# Antibody Fv substitutions against a Flavobacteriaceae DUF4625 domain-containing protein

The target is a DUF4625 domain-containing protein from Flavobacteriaceae: MKFLKQISVFFLLATAFVSCNDEDPDTDGPTIEITNISDNQEFKFGEDLVMNFMFTDQTGVYEYAYEIYSKDNLPKEFKVNQKLFDLQGYFTEINQIQTVILPEKSTNETYAEGDYLIKVQASDINQIVSTYYKPIRIVYPETQE

Starting Fv, with heavy (HC) and light (LC) chains each numbered sequentially: VH: QVQLQESGPGLVKPSETLSLTCTVSGFSPDDYDIHWVRQAPGKGLEWLGVILPPGVTLYNTPFTSRLTISVDTSKNQFSLKLSSVTAADTAVYYCARSNQHWFDHWGQGTLVTVSS VL: EIVLTQSPDFQSVTPKEKVTITCRASQSVSKNLHWYQQKPDQSPKLLIKHASTLQSGIPSRFSGSGSGTDFTLTINSLEAEDAATYYCQQDLYDPWTFGQGTKLEIK

Modelled complex:
Amino acid sequence: MKFLKQISVFFLLATAFVSCNDEDPDTDGPTIEITNISDNQEFKFGEDLVMNFMFTDQTGVYEYAYEIYSKDNLPKEFKVNQKLFDLQGYFTEINQIQTVILPEKSTNETYAEGDYLIKVQASDINQIVSTYYKPIRIVYPETQE
Amino acid sequence: QVQLQESGPGLVKPSETLSLTCTVSGFSPDDYDIHWVRQAPGKGLEWLGVILPPGVTLYNTPFTSRLTISVDTSKNQFSLKLSSVTAADTAVYYCARSNQHWFDHWGQGTLVTVSS
Amino acid sequence: EIVLTQSPDFQSVTPKEKVTITCRASQSVSKNLHWYQQKPDQSPKLLIKHASTLQSGIPSRFSGSGSGTDFTLTINSLEAEDAATYYCQQDLYDPWTFGQGTKLEIK
């Protein structure tokens, strides 16, 4: 390899400087937000829990998942086991809406009131995964006399 | 300049509570996760737990009954309390910063010896 | 819990040689694996993010590769200052876990 090796060496050095000295554009996983829920917001059993997810990533958002569980693993916790959704990586920014029905009180089934976590994970097309937690409270409605 | 500094007693008696403080500067405590990691003498690194804004805590399974991590954002201070200590809890304790991934800054570490 | 197993535990190496350290995860951690250098009596220092991305300020002789369960840290042309213990770490699953460490010494 003649003079072409010298040109390739200069090109590689320039690429190496960019890679070594600057943060790579895709060194971070996706950014995750729940845009419609405040930290420690209180929800009532018997209503709908609507979650507006916003995902952003420089390379594209590939898939996401969420689950809901009590903060301290309380007995008789309400729980949503992990649900997975494919976004295929076409978009660098995408909203997703998910609704969970919080069950009403029944004579045969009562769930623990208190602190819960919404855990959200999302991946990009480079297989980097981010995790996000939103604390909420879930309680039963007050009984009227 | 990002800085983290651990402080606390170097000697703790068995069955008592180990209590450490991590004082941070150069960033807002509301914007980053603070982890506690320990290293027994001559051993590897062991992740203890994390506090995430807005105060969500996650603990490594062996420590869930003994460990408390907390924050006082007005003082830029994070606290670790480990109850019912034994000689097995002798280690260098680090606080470390993350933004969801890896630890980009570490404190210098503080040695805690559990001995009668 | 994800177990990260490094190999070797210890290696004595000559300066300017190539060094390869491996990290194997007990199940896939995707690319959520990072490498740290720890010198005696110092805190760990981040080297490699997400399997292969060099941290700012780290010399280009360090590189990383892999995804899923098998990862490699490579030091091309070892220098005397590279004598340290190296750890891999995953952050995909709680609890976050470290490999047991690989100690490099200079001959």
């Amino acid at each position: 390899m003649k003079f072409l090796k010298q040109i390739s060496v200069f090109f590689l050095l320039a690429t190496a400087f960019v890679s070594c000295n600057d943060e790579d554009p895709d060194t971070d996983g996706p950014t995750i937000e729940i845009t419609n829920i405040s930290d420690n917001q209180e929800f009532k059993f018997g209503e709908d829990l609507v979650m507006n997810f916003m995902f952003t990533d420089q390379t594209g958002v590939y898939e996401y998942a969420y689950e809901i569980y009590s903060k301290d693993n309380l007995p008789k916790e309400f729980k949503v086991n992990q649900k997975l959704f494919d976004l295929q990586g076409y978009f660098t920014e995408i909203n997703q809406i998910q609704t969970v029905i919080l069950p009403e009180k029944s004579t045969n089934e009562t769930y623990a009131e208190g602190d819960y976590l919404i855990k959200v994970q999302a991946s990009d097309i480079n297989q980097i995964v981010s995790t996000y937690y939103k604390p909420i409270r879930i309680v039963y409605p007050e009984t009227q006399e | 300049q990002v800085q983290l500094q651990e402080s606390g007693p170097g000697l703790v008696k068995p069955s008592e509570t180990l209590s450490l403080t991590c004082t941070v500067s150069g960033f807002s405590p509301d914007d980053y996760d603070i982890h506690w990691v320990r290293q027994a003498p001559g051993k590897g690194l062991e992740w203890l737990g994390v506090i995430l804004p807005p105060g969500v805590t996650l603990y490594n399974t062996p420590f869930t009954s003994r460990l408390t991590i907390s924050v006082d954002t007005s003082k830029n201070q994070f606290s670790l309390k480990l109850s019912s200590v034994t000689a097995a809890d002798t280690a260098v304790y680090y606080c470390a910063r993350s933004n969801q991934h890896w630890f980009d800054h570490w404190g210098q570490g503080t040695l805690v010896t559990v001995s009668s | 819990e994800i177990v990260l197993t490094q190999s070797p535990d210890f290696q004595s190496v000559t300066p300017k040689e190539k060094v390869t350290i491996t990290c194997r995860a007990s199940q896939s951690v995707s690319k959520n694996l990072h490498w740290y250098q720890q010198k005696p009596d110092q805190s760990p220092k981040l080297l490699i993010k997400h399997a292969s991305t060099l941290q700012s300020g780290i010399p280009s002789r360090f590189s990383g590769s892999g995804s899923g369960t098998d990862f490699t840290l490579t030091i091309n042309s070892l220098e005397a200052e590279d004598a340290a213990t190296y750890y891999c770490q995953q952050d995909l699953y709680d609890p976050w876990t470290f490999g047991q460490g690989t100690k490099l010494e200079i001959k």

All structures and binding effects here are computed and would need confirming by experiment.

## Trial 1: LC T53→M

Predicted affinity following LC T53→M turns out far lower than for the starting design, which serves as the reference. LC T53, in CDR-L2, has no consistent contact with the target, and the variant cannot be placed reliably, so the contacts do not explain the loss. The substitution is dropped.

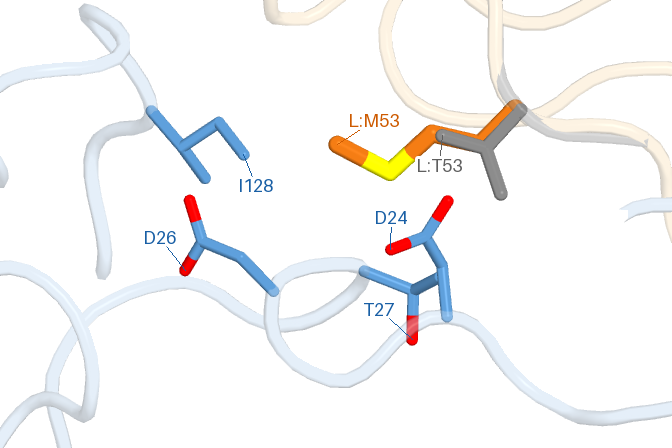
LC T53→M overlaid on the reference pose, with the old side chain gray, the new one orange and target D24, D26, T27 and I128 blue. Throughout, dashed lines are the polar contacts of just the one model drawn; the text follows the consensus of the predictions, so the two can differ.

## Trial 2: HC Q100→S and LC D94→L

Under HC Q100→S and LC D94→L, modelled affinity moves sharply downward. HC Q100 in CDR-H3 only grazes target P30, S130 and T131, while LC D94 in CDR-L3 hydrogen-bonds to target Y133. Leucine cannot make that bond, which is a plausible cause, but the variant has no dependable binding geometry and neither substitution is tested alone. Both are dropped.

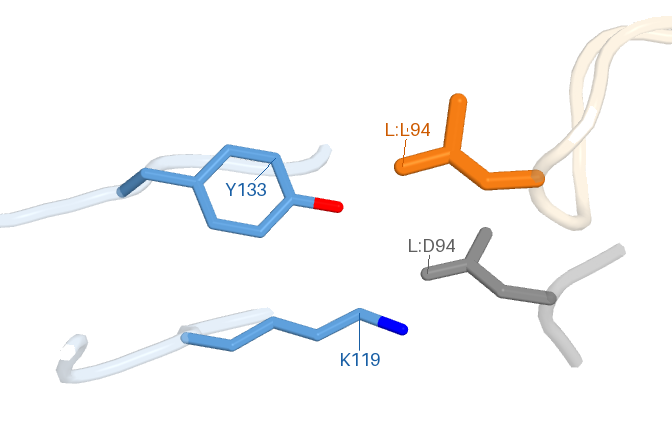
LC D94→L with target K119 and Y133.

## Trial 3: HC L58→V and LC L54→N

For HC L58→V with LC L54→N, the predicted effect on binding is strongly unfavorable. HC L58 in CDR-H2 rests against target Y133, whereas LC L54 in CDR-L2 makes no lasting contact. The shorter valine may fail to reach the ring, though an effect of asparagine on CDR-L2 cannot be excluded. No trustworthy complex emerges, and the reference stands.

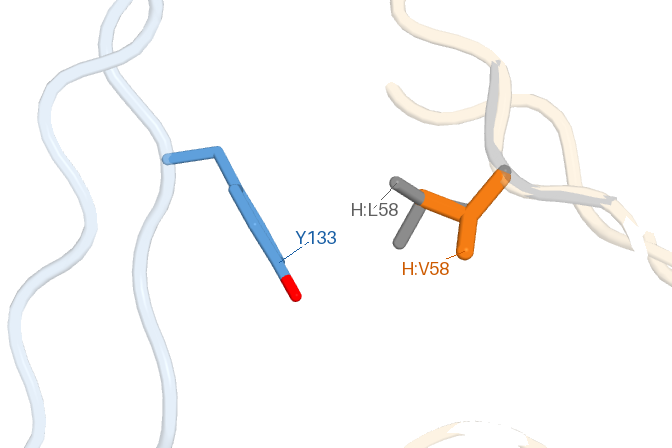
HC L58→V overlaid on the reference pose beside target Y133.

## Trial 4: HC P54→E

HC P54→E is a large predicted loss for binding. The CDR-H2 proline lies against target D39 and P135. Glutamate would bring a negative charge toward that aspartate, so repulsion is a reasonable inference, although the variant's placement is too uncertain to show it. The reference is unchanged.

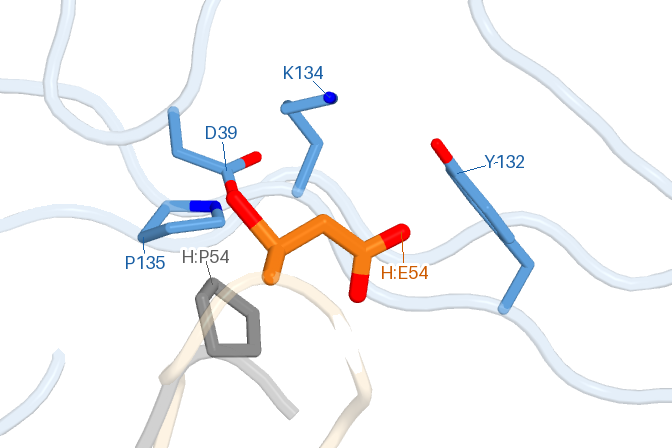
HC P54→E with target D39, Y132, K134 and P135.

## Trial 5: HC P54→N

Judged against the reference, HC P54→N confers greatly improved predicted binding. Proline's packing against target D39 and P135 gives way to a hydrogen bond with the backbone of target Y133. A neutral amide can engage this strand without bringing a like charge near target D39, which probably explains the contrast with glutamate. This variant becomes the reference.

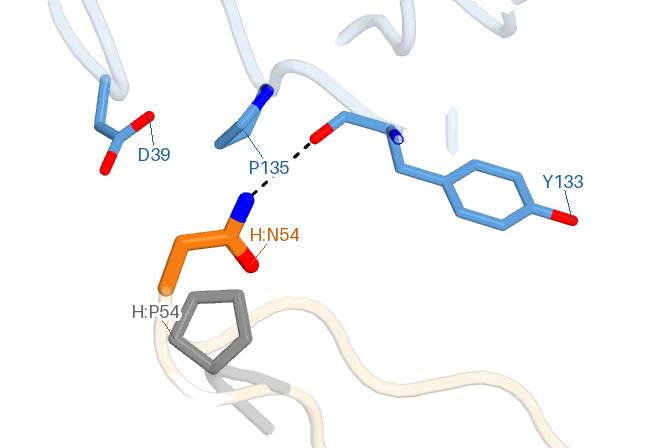
HC P54→N with target D39, Y133 and P135.

## Trial 6: LC S30→Y

Computed affinity following LC S30→Y turns out higher. The CDR-L1 serine hydrogen-bonds to the backbone of target Q127. Tyrosine instead lies against target L4, Q127 and V129, and hydrogen-bonds to target E63 and the backbone of target L4 and K5. The ring appears to supply packing surface that serine lacks while keeping a hydroxyl available. LC Y30 joins HC N54 in the reference.

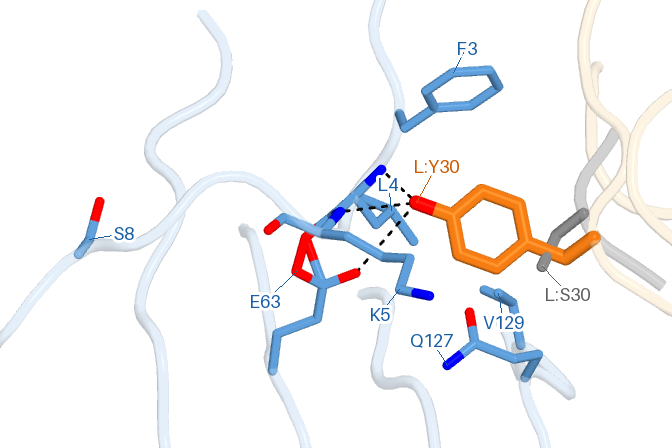
LC S30→Y with target L4, K5, E63, Q127 and V129.

## Trial 7: LC K49→E

Under LC K49→E, predicted affinity hardly moves. This framework lysine only brushes target T27, and the glutamate sits near the like charge of target D26. Any repulsion seems to cost little, perhaps because solvent screens it. The reference keeps lysine.

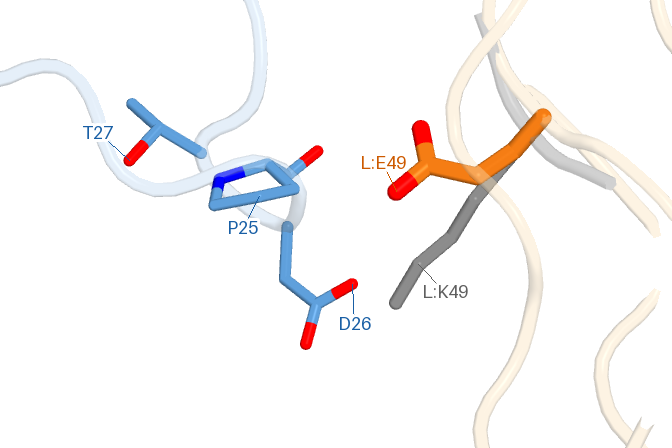
LC K49→E with target P25, D26 and T27.

## Trial 8: HC N54→D and LC Y30→Q

For HC N54→D with LC Y30→Q, the computed verdict on binding is strongly unfavorable. In the reference, HC N54 bonds to the backbone of target Y133 and touches target P135, while LC Y30 covers target L4, Q127 and V129. The variant finds no convincing placement. Aspartate lacks the amide's hydrogen-bond donor and glutamine lacks the ring, so either could contribute. Neither is kept.

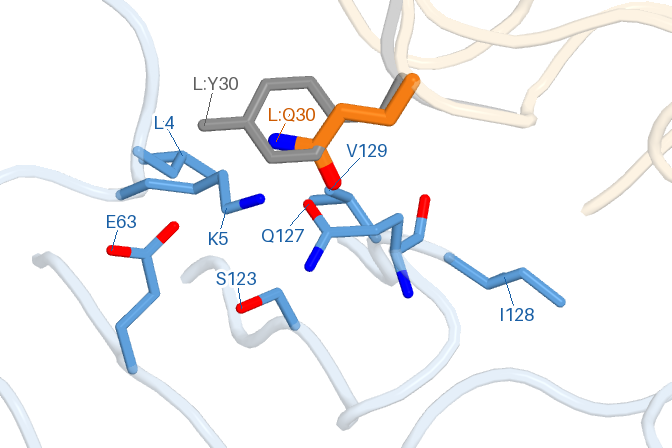
LC Y30→Q overlaid on the reference pose with target L4, K5, E63, Q127 and V129.

## Trial 9: LC Y30→D

LC Y30→D is a large loss for modelled binding, and the variant's bound arrangement is unresolved. Aspartate is probably too short and polar to replace tyrosine against target L4, Q127 and V129, and its charge may be unwelcome near target E63. Tyrosine stays.

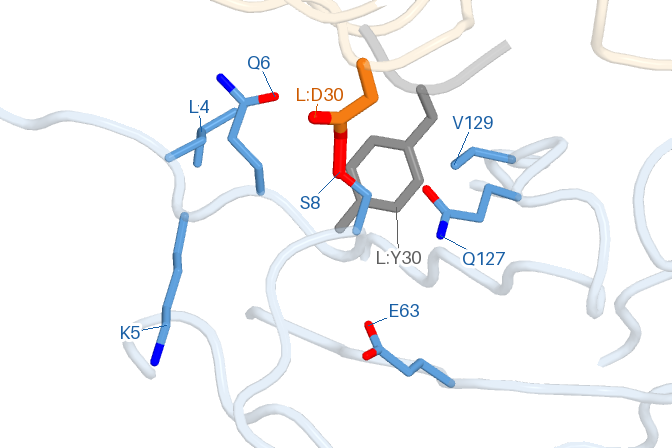
LC Y30→D with target L4, K5, E63, Q127 and V129.

## Trial 10: HC L58→Y and LC N32→F

Against the reference, HC L58→Y and LC N32→F confer greatly diminished predicted binding. HC L58 contacts target Y133, and LC N32 in CDR-L1 both touches target V129 and hydrogen-bonds to its backbone. Phenylalanine cannot make that side-chain bond, and either new ring might crowd the interface. With no reliable complex, their effects cannot be separated, and both are dropped.

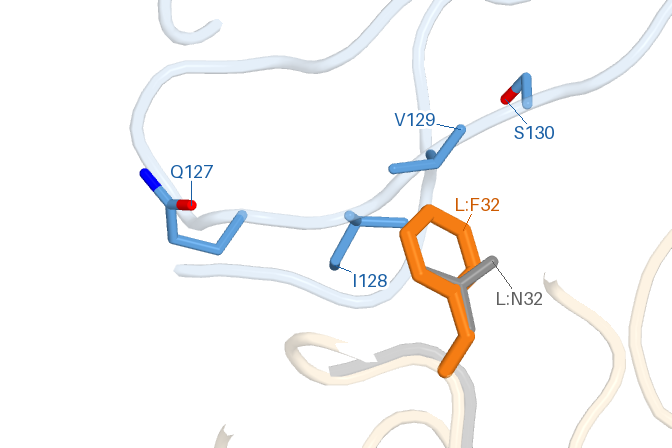
LC N32→F overlaid on the reference pose with target Q127, I128, V129 and S130.

## Trial 11: LC N32→D

Expected affinity following LC N32→D turns out far lower. Aspartate loses the bond to the backbone of target V129 and scarcely reaches that residue. Its neighbors also let go: LC Y30 leaves target Q127 and V129, and LC K31 loses its backbone-to-backbone bond with target Q127.

New contacts in CDR-H3 do not compensate. HC Q100 meets target S130 and bonds to the backbone of target T131, while HC H101 bonds to that of target V129. Since aspartate and asparagine are similar in size, the neutral amide likely anchors CDR-L1 to this strand. LC N32 stays.

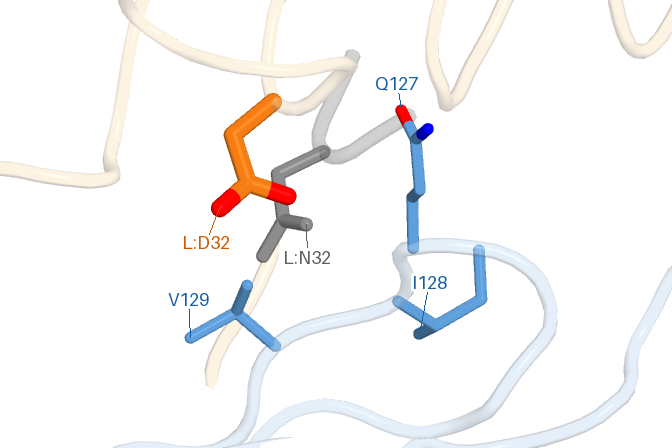
LC N32→D with target Q127, I128 and V129.

## Trial 12: HC D31→S and LC L92→V

Under HC D31→S and LC L92→V, predicted affinity moves upward. HC position 31, in CDR-H1, has no persistent target contact with either side chain. In CDR-L3, valine preserves leucine's backbone hydrogen bond to target Q121 and its packing against target V129. These contacts do not explain the gain, and neither substitution can be credited alone. Both enter the reference.

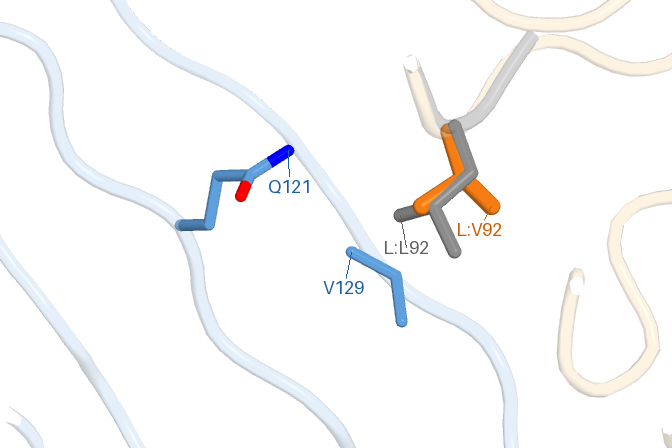
LC L92→V with target Q121 and V129.

## Trial 13: HC N54→D and HC V56→A

For HC N54→D with HC V56→A, the binding prediction is strongly unfavorable. Aspartate loses the bond to the backbone of target Y133 and sits against target P135 and the like-charged D39. Also in CDR-H2, HC V56 nestles against target L117, Y133 and P135, whereas alanine only skims target K71, L117 and P135.

HC L58 gains contact with target L117 and LC Y30 gains a bond to target E63, but repulsion and lost contacts plausibly outweigh these. Each substitution's share is unknown, and both are dropped.

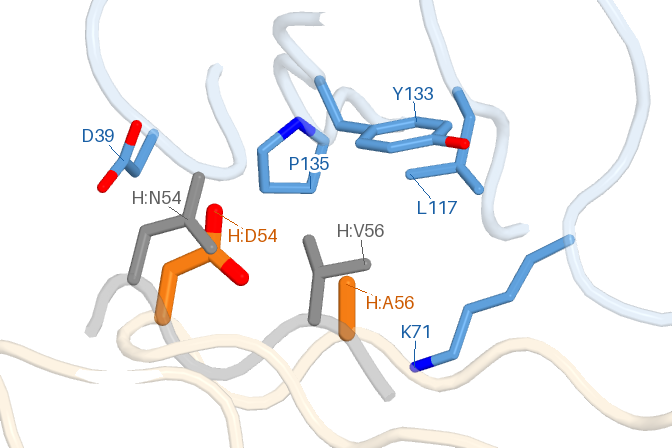
HC N54→D and HC V56→A with target D39, K71, L117, Y133 and P135.

## Trial 14: HC V56→Y

HC V56→Y is a predicted loss for binding. Tyrosine retains contact with target L117 and Y133 but trades target P135 for K71, and HC N54 loses its bond to the backbone of target Y133. The larger side chain may shift CDR-H2 enough to break its neighbor's bond. Valine stays.

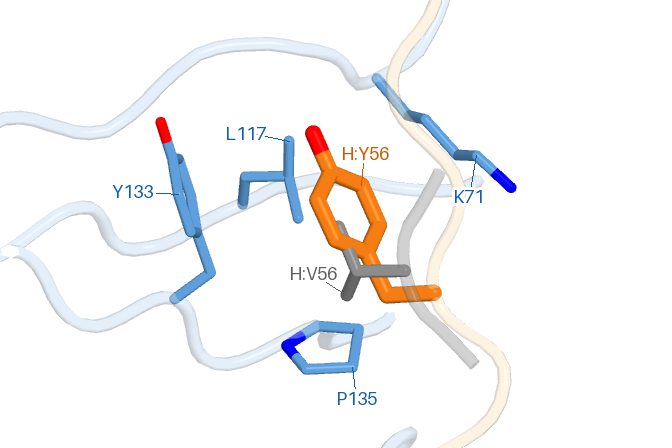
HC V56→Y with target K71, L117, Y133 and P135.

## Combined design: HC D31→S, HC P54→N, LC S30→Y and LC L92→V

The best design is the reference from trial 12. It is predicted to bind far better than the start, and its interface is modelled with confidence.

Its sequence: VH: QVQLQESGPGLVKPSETLSLTCTVSGFSPDSYDIHWVRQAPGKGLEWLGVILPNGVTLYNTPFTSRLTISVDTSKNQFSLKLSSVTAADTAVYYCARSNQHWFDHWGQGTLVTVSS VL: EIVLTQSPDFQSVTPKEKVTITCRASQSVYKNLHWYQQKPDQSPKLLIKHASTLQSGIPSRFSGSGSGTDFTLTINSLEAEDAATYYCQQDVYDPWTFGQGTKLEIK

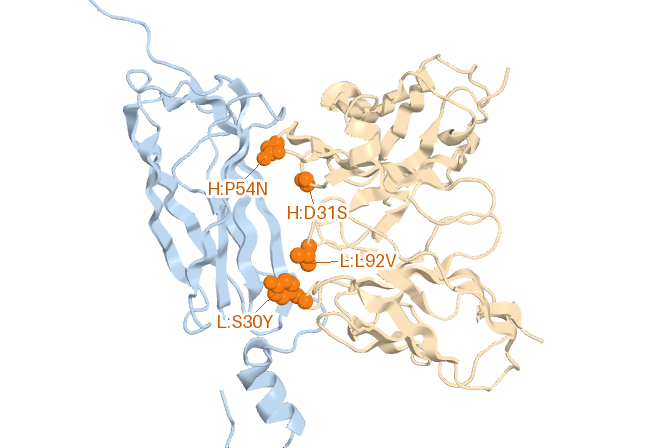
The whole final complex, with the target pale blue, the binder pale orange and side chains that differ from the start as orange spheres.

## What this target wants from a binder

The predictions favor neutral amides that bond to the backbone of the target strand running from Q127 to Y133. Asparagine suits both LC 32, facing target V129, and HC 54, facing target Y133. The LC K31 backbone adds a bond to target Q127.

Around these bonds, the models favor well-sized packing groups. Target Y133 is met by aliphatic HC L52, V56 and L58, with the valine also reaching target L117 and P135. Target V129 is met by LC V92 and aromatic LC Y30. That tyrosine's contacts with target Q127 and V129 persist in the best design, while those with target L4, K5 and E63 do not.

Polar contacts complete the modelled interface. LC D94 forms a salt bridge with target K119 and bonds to target Y133, while HC N99, HC H101 and LC H50 gather at target D28. LC K49 pairs with target D26, although reversing its charge in an earlier reference makes little predicted difference.

The predictions argue against acidic side chains at HC 54, LC 30 and LC 32, and against a bulky ring at HC 56. Shrinking HC V56, resizing HC L58 and replacing LC D94 also warrant caution, though that evidence comes only from paired substitutions.